# Editing a minibinder against a bacterial RNase H domain

The target was a bacterial protein containing a type-1 RNase H domain, and the sequence used may represent just one domain of it.

Target sequence: MERVALKGQNLIIYTDGVSRGNPGDAGIGVVLKDKNGAVVDEIGKYIGTTTNNVAEYTALINALEYAVKHKTVSADIFLDSELVVRQMNGVYRVKDENLALLFNKAQALIKKIRVKGQGSRVTLTHIPREKNKEADNLANKAVDLHLSKK

The site considered here consisted mostly of loops and parts of helices, with a mixture of charged, polar and hydrophobic side chains. The binder was a 68-residue miniprotein.

Starting binder: RPRFDLDLSSADRQYLRSVLRALERGGRAAVARVYRENPEYAFAESDEEGTDRAIERALELREHLRRQ

None of these binders was made or assayed, so every structure and binding effect is a prediction. The starting design, which could not be placed reliably on the target, was the first incumbent, meaning the best design so far. Each variant was built from the incumbent and compared with it.

1. Changing binder loop residue Ala42 to Gly gave a variant that was inferior by the score. Removing the methyl group allows a backbone more freedom, but neither design had a dependable position on the target, so contacts could not explain the result. The starting design remained the incumbent.

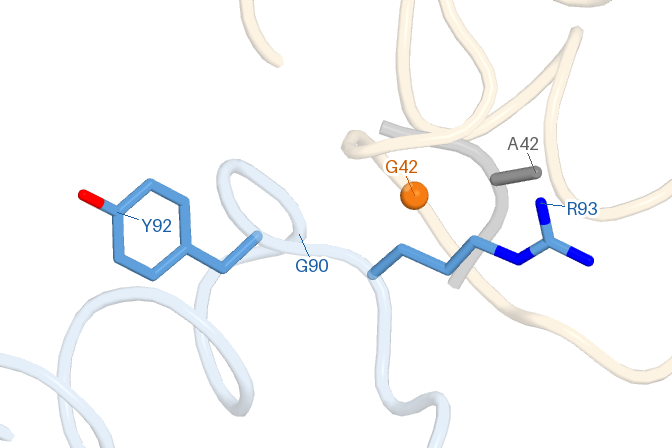
Ala42 to Gly, with the old binder laid onto the new pose, the old side chain in gray, the new in orange, and target Gly90, Tyr92 and Arg93 in blue. Here and below, any dashes link polar atoms that lie close in one sampled model; the text follows the consensus of the predictions, so the two can differ.

2. The edits Glu40 to Asp and Ala42 to Gly in the binder loop, with Thr51 to Ile in helix 3, were together expected to help. The binder now adopted a defined pose. Its Asp40 hydrogen-bonded to target Gln87 through both backbone and side chain, bonded to the backbone of target Lys95 and Asp96, and lay against those two residues and Leu99. A short carboxylate suits backbone NH groups, although here it also approached the like charge of Asp96. Binder Gly42 formed a backbone-to-backbone hydrogen bond with target Arg93, while Ile51 made no lasting target contact. Glycine alone had not sufficed, and no single edit could take the credit. All three were carried forward.

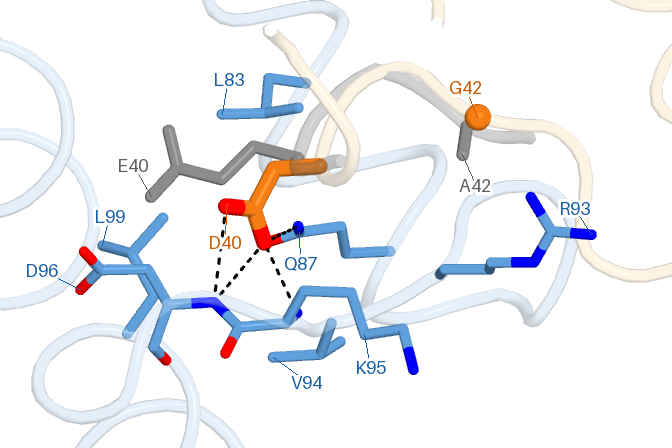
Glu40 to Asp and Ala42 to Gly near target Gln87, Arg93, Lys95 and Asp96, with the old binder laid onto the new pose.

3. With Gly42 to Asp, the binder was far inferior by the score. Glycine had bonded to the backbone of target Arg93, whereas the variant found no reliable placement. An acid beside an arginine might look attractive, but such a close approach of two backbones may leave little room for a side chain. Gly42 stayed.

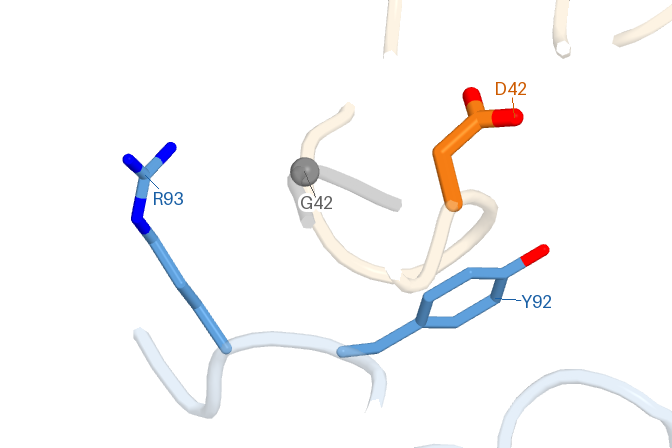
Gly42 to Asp beside target Tyr92 and Arg93, overlaid on the earlier design's pose.

4. Combining Gln14 to Arg in helix 1 with the loop edits Asp40 to Glu and Phe43 to Asp was expected to hurt greatly. In the incumbent, Gln14 hydrogen-bonded to target Asn22, Asp40 held its polar network, and Phe43 rested against target Tyr92 while its backbone bonded to Arg93. The variant's pose was uncertain. Replacing an aromatic ring with a charge plausibly cost hydrophobic contact, but the effects could not be separated, and no edit was kept.

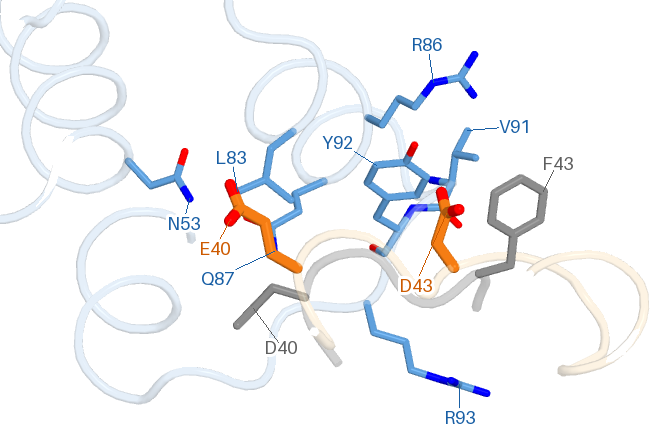
Asp40 to Glu and Phe43 to Asp near target Gln87, Val91, Tyr92 and Arg93, overlaid on the earlier pose.

5. The edit Ser9 to Tyr, in the loop before helix 1, proved far inferior by the score. Binder Ser9 had nestled against target Ser81 and made a backbone-to-backbone hydrogen bond with Asp80. With tyrosine, no convincing complex emerged, perhaps because the ring was too bulky to let the backbones meet. Serine was retained.

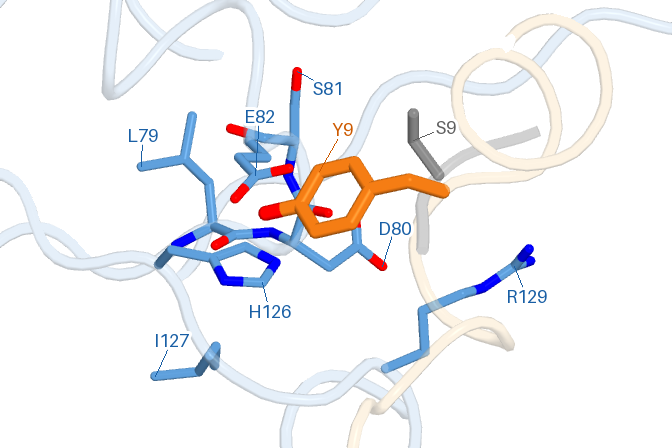
Ser9 to Tyr near target Asp80, Ser81 and Glu82, overlaid on the earlier pose.

6. Asp40 to His and Tyr41 to Trp in the loop, plus Arg53 to His in helix 3, were expected to hurt severely. The first edit removed the carboxylate that bonded to the target backbone, and the second enlarged a ring that had fitted against target Leu83 and Tyr92. The third might have eased repulsion from target Arg86, but the binder lost its defined placement, and any such benefit went unseen. The incumbent stood.

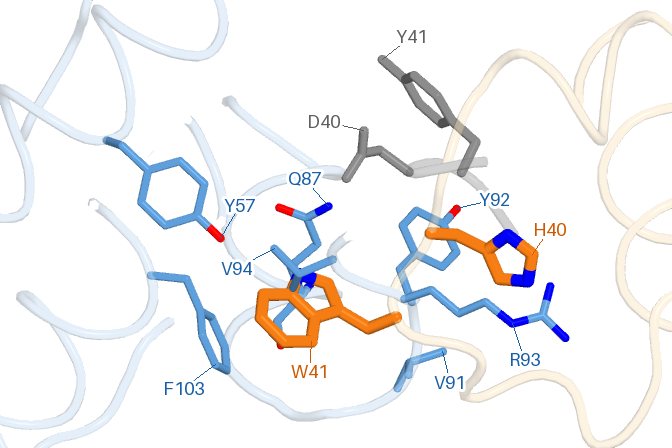
Asp40 to His and Tyr41 to Trp near target Gln87, Tyr92 and Val94, overlaid on the earlier pose.

7. Changing Arg57 to Met in helix 3 left the variant far inferior by the score. Binder Arg57 had formed a salt bridge with target Glu82. Methionine is also long and flexible but carries no charge, and the pose became unreliable. This single edit suggested that the charge pair was an important anchor, and arginine stayed.

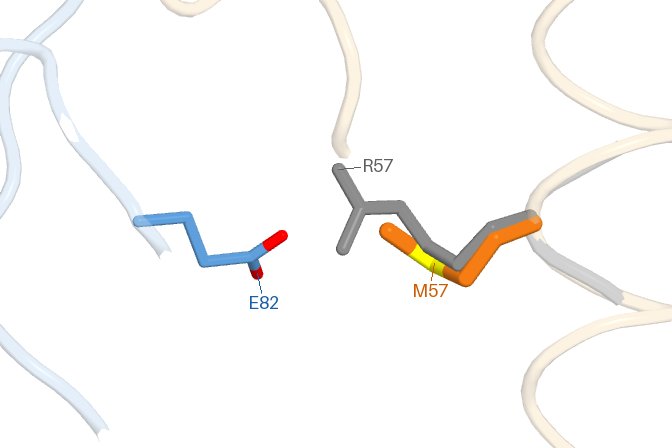
Arg57 to Met opposite target Glu82, overlaid on the earlier pose.

8. A variant carrying Asp7 to Ala in the opening loop, with Asp47 to Ala and Arg53 to Leu in helix 3, was far inferior by the score. Binder Asp7 had touched target Pro128, Asp47 had formed a salt bridge with target Arg93, and Arg53 had sat near target Arg86. No trustworthy pose remained. Losing the salt bridge may have outweighed any relief of repulsion between the arginines, though the edits were not tried separately. All were discarded.

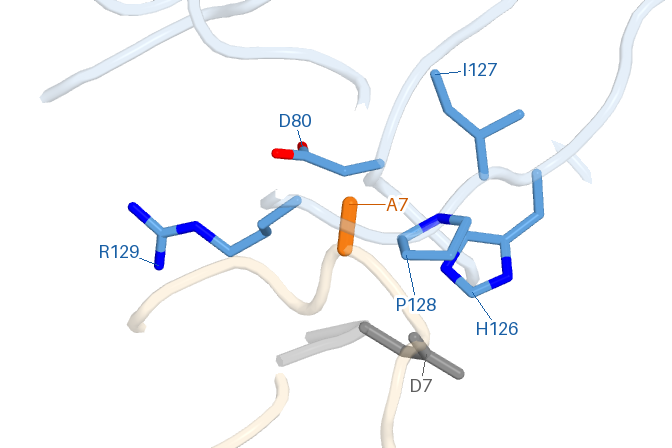
Asp7 to Ala near target His126, Pro128 and Arg129, overlaid on the earlier pose.

9. The loop edit Ala44 to Ile was expected to help greatly. Alanine had offered a backbone-to-backbone hydrogen bond with target Val91. Isoleucine kept that bond and also lay against target Gly90, Val91, Tyr92 and Arg93, so its branched side chain probably covered surface that a methyl group could not reach. Elsewhere, binder Asp40 no longer pressed against target Asp96 or sat close to its charge, while binder Arg13 came near the like charge of target Arg129. This variant became the incumbent.

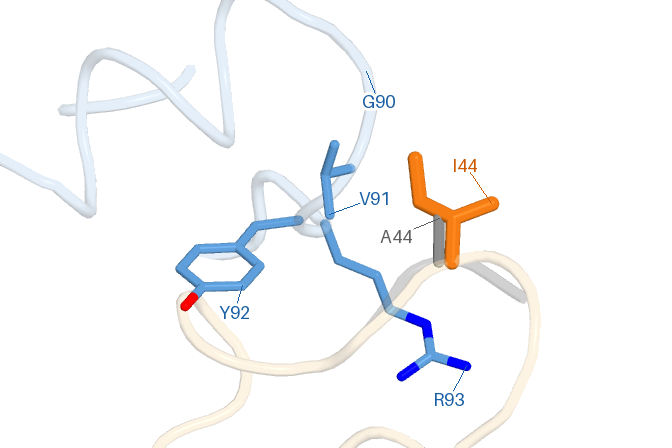
Ala44 to Ile with target Gly90, Val91, Tyr92 and Arg93.

10. The loop edits Asp5 to Asn, Asp40 to Glu and Ile44 to Ala produced a design far inferior by the score. Binder Asp5 had no persistent target contact, making the other edits likelier causes of the now uncertain pose. Alanine gave up the side chain that had covered target Gly90 to Arg93, and glutamate's extra methylene may have pushed the carboxylate out of line with target Gln87 and the nearby backbone. Nothing was carried forward.

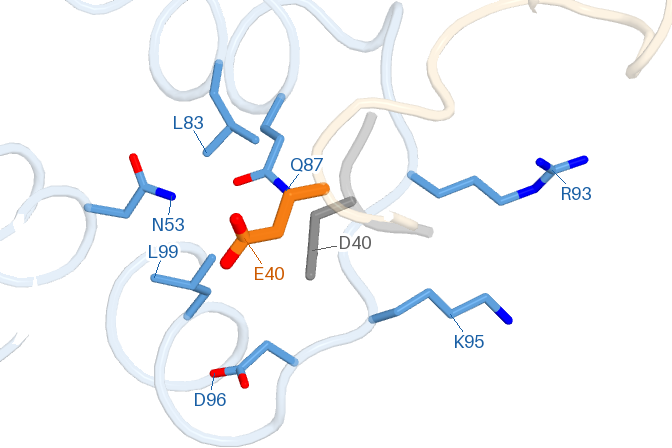
Asp40 to Glu near target Gln87, Lys95, Asp96 and Leu99, overlaid on the earlier pose.

11. On its own, Asp40 to Tyr was expected to hurt badly. The binder's aspartate had hydrogen-bonded to target Gln87 and the backbone of Lys95 and Asp96, and with tyrosine the binder could not be positioned with confidence. A large, neutral phenol presumably could not reproduce the compact bonding geometry of a carboxylate. Asp40 remained.

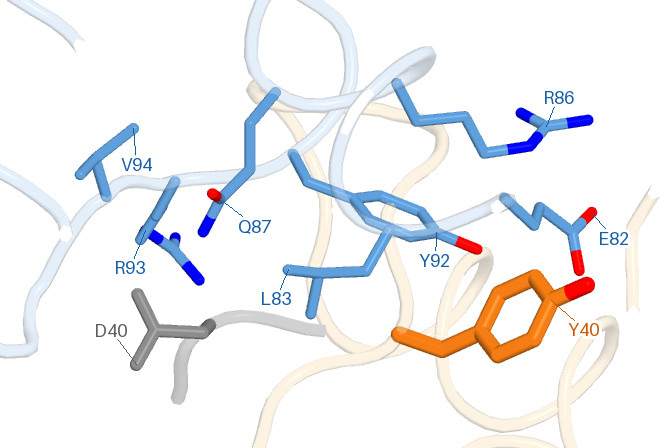
Asp40 to Tyr near target Leu83, Arg86, Gln87 and Tyr92, overlaid on the earlier pose.

12. Changing Asp5 to Ala in the opening loop left the design about level by the score. Neither side chain made steady contact with the target, consistent with a position whose charge mattered little to the interface. The incumbent kept Asp5.

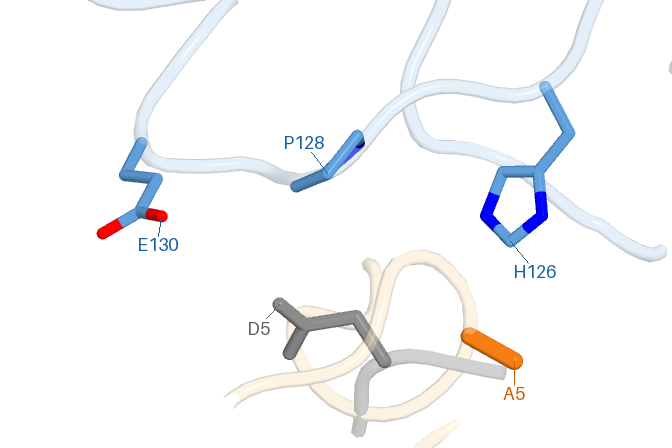
Asp5 to Ala with target His126, Pro128 and Glu130.

13. The variant with Ile55 to Val in helix 3 was superior by the score. Neither residue engaged the target consistently, so the contacts did not explain the gain. Trimming one carbon might have adjusted how the binder's own helices fitted together, but that was only a possibility. Val55 joined the incumbent.

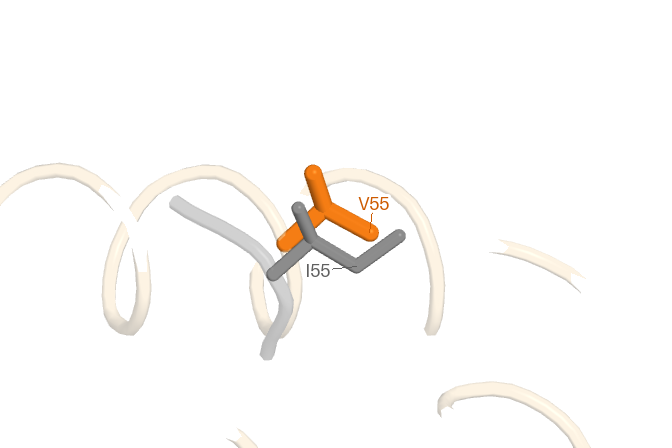
Ile55 to Val, with no target residue close enough to be drawn.

14. Together, Asp40 to Glu and Ile44 to Ala in the loop and Asp47 to Glu in helix 3 were expected to hurt severely. Both acids kept their charge but grew longer, which may have disturbed the hydrogen bonds around target Gln87 and the salt bridge to target Arg93. Alanine again removed the bulk lying along target Gly90 to Arg93. The variant lacked a settled pose and was dropped, with each edit's share unresolved.

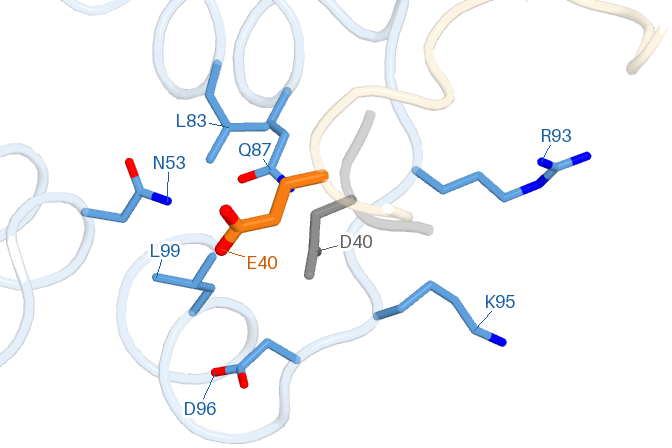
Asp40 to Glu beside target Gln87, Arg93, Lys95 and Asp96, overlaid on the earlier pose.

15. Arg13 to Trp and Gln14 to Ser in helix 1, with Ile44 to Phe in the loop, made the binder far inferior by the score. The first edit removed a positive charge near target Arg129, yet the binder's placement became doubtful. Serine may have been too short to reach target Asn22, and a rigid phenyl ring may have fitted around target Val91 less well than isoleucine. Neither explanation was isolated, and the incumbent was unchanged.

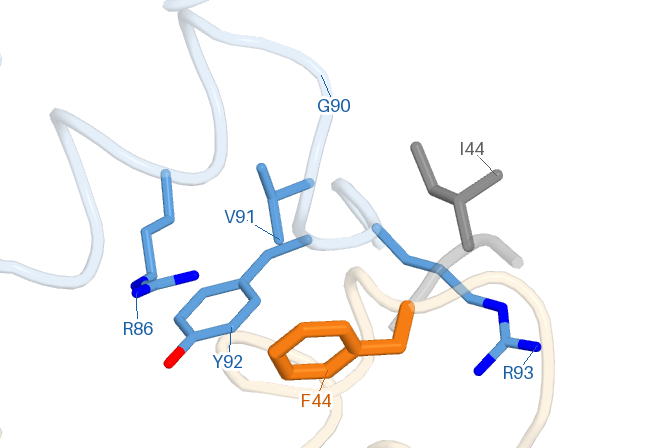
Ile44 to Phe near target Gly90, Val91, Tyr92 and Arg93, overlaid on the earlier pose.

16. The single loop edit Gly42 to Leu was expected to hurt greatly. Where glycine had paired with the backbone of target Arg93, leucine gave no dependable complex. An acidic and a hydrophobic replacement had now both fared poorly, suggesting that this pose needed glycine's small size or unusual backbone freedom. Glycine was kept.

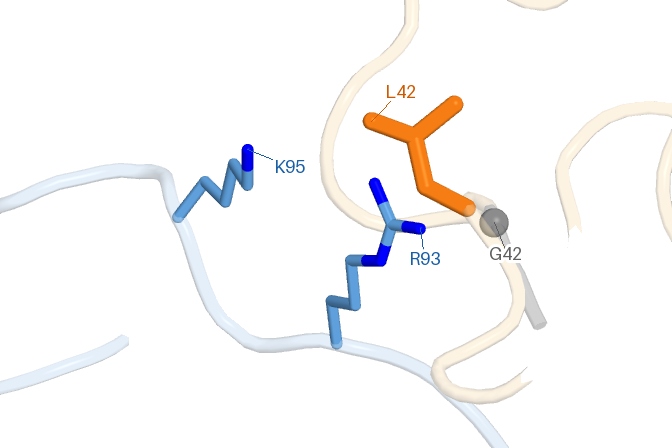
Gly42 to Leu with target Arg93 and Lys95.

17. Changing Asp12 to Glu in helix 1 gave a variant far inferior by the score. Glutamate still hydrogen-bonded to the backbone of target Glu82 and Leu83, but no longer sat snugly against Glu82. Nearby, binder Ser9 lost its backbone bond to target Asp80 and its contact with Ser81, and binder Ser10 lost its hydrogen bond to target Asn52. The longer side chain apparently preserved its own bonds by displacing its neighbors, showing how disruptive a conservative edit can be. Asp12 stayed.

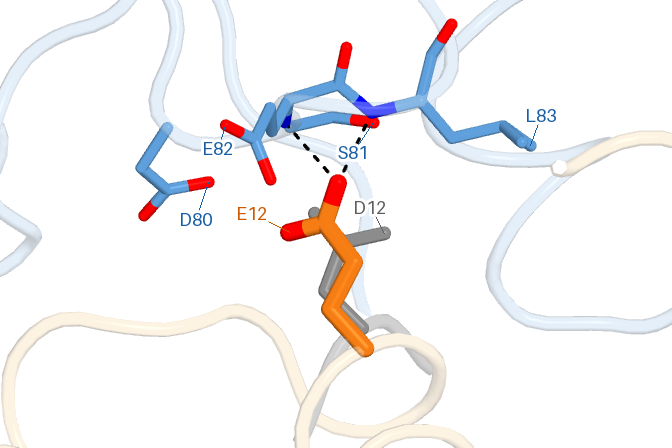
Asp12 to Glu with target Asp80, Ser81, Glu82 and Leu83.

18. The loop edits Ser9 to Leu, Tyr41 to Leu and Phe43 to Ile were jointly expected to hurt badly. Binder Ser9 had sat close to target Asp80 and Ser81, Tyr41 against target Leu83 and Tyr92, and Phe43 against target Val91 and Tyr92. The variant had no clear binding arrangement. Crowding at position 9, loss of the broad aromatic faces, or both could have been responsible. None of the edits was adopted.

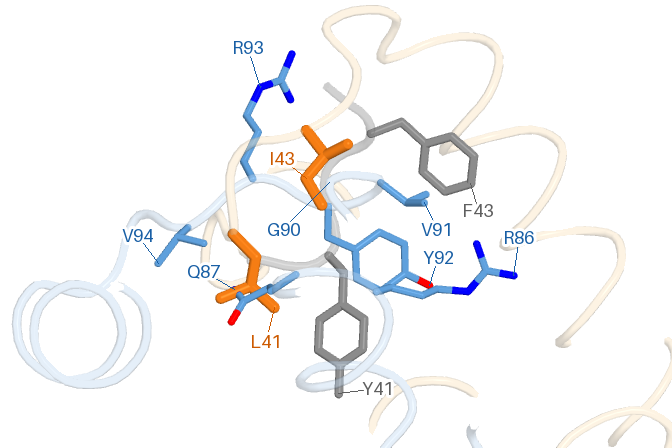
Phe43 to Ile and Tyr41 to Leu near target Gln87, Val91, Tyr92 and Arg93, overlaid on the earlier pose.

The best design overall was variant 13, which carried Glu40 to Asp, Ala42 to Gly, Ala44 to Ile, Thr51 to Ile and Ile55 to Val. It was far superior to the starting design by the score, and its interface was predicted with confidence.

Final binder: RPRFDLDLSSADRQYLRSVLRALERGGRAAVARVYRENPDYGFIESDEEGIDRAVERALELREHLRRQ

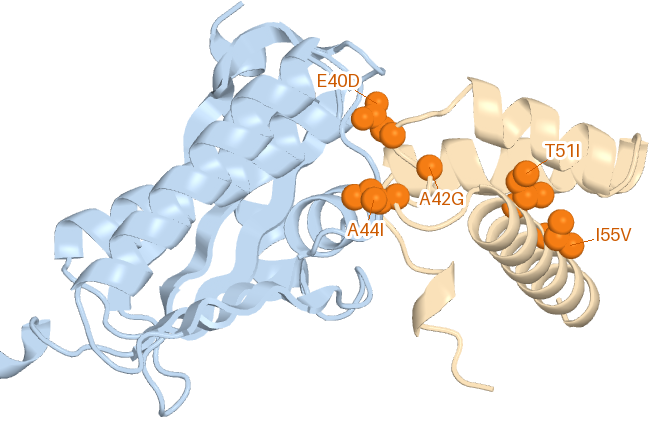
The whole final complex, with the target in pale blue, the binder in pale orange and the side chains that differ from the start as orange spheres.

The predictions favored a binder whose loop at positions 40 to 44 ran closely along target Gly90 to Asp96. The preferred residues were a short acid at 40 to meet target Gln87 and the backbone of Lys95 and Asp96, glycine at 42 to pair with target Arg93, and a branched hydrophobic isoleucine at 44 to cover the surface around target Val91. Aromatic rings at binder positions 41 and 43 lay against target Tyr92, although these were only ever changed alongside other residues.

At a second patch, the predictions favored a small serine at binder position 9 and a short aspartate at 12, against target Asp80 to Leu83. Binder Ser10 and Gln14 added hydrogen bonds to target Asn52 and Asn22, respectively. Salt bridges joined binder Arg57 to target Glu82 and binder Asp47 to target Arg93, with only the former supported by a single edit.

The clearest things to avoid were bulky replacements at binder positions 9 and 40, an added side chain at 42, a longer acid at 12 and loss of the positive charge at 57. Variants that removed the like charges at 13 or 53 also fared poorly, but their other edits obscured whether that removal could help. Overall, the predictions favored compact residues where the binder met the target's backbone, with hydrophobic contact added where it left those hydrogen bonds intact.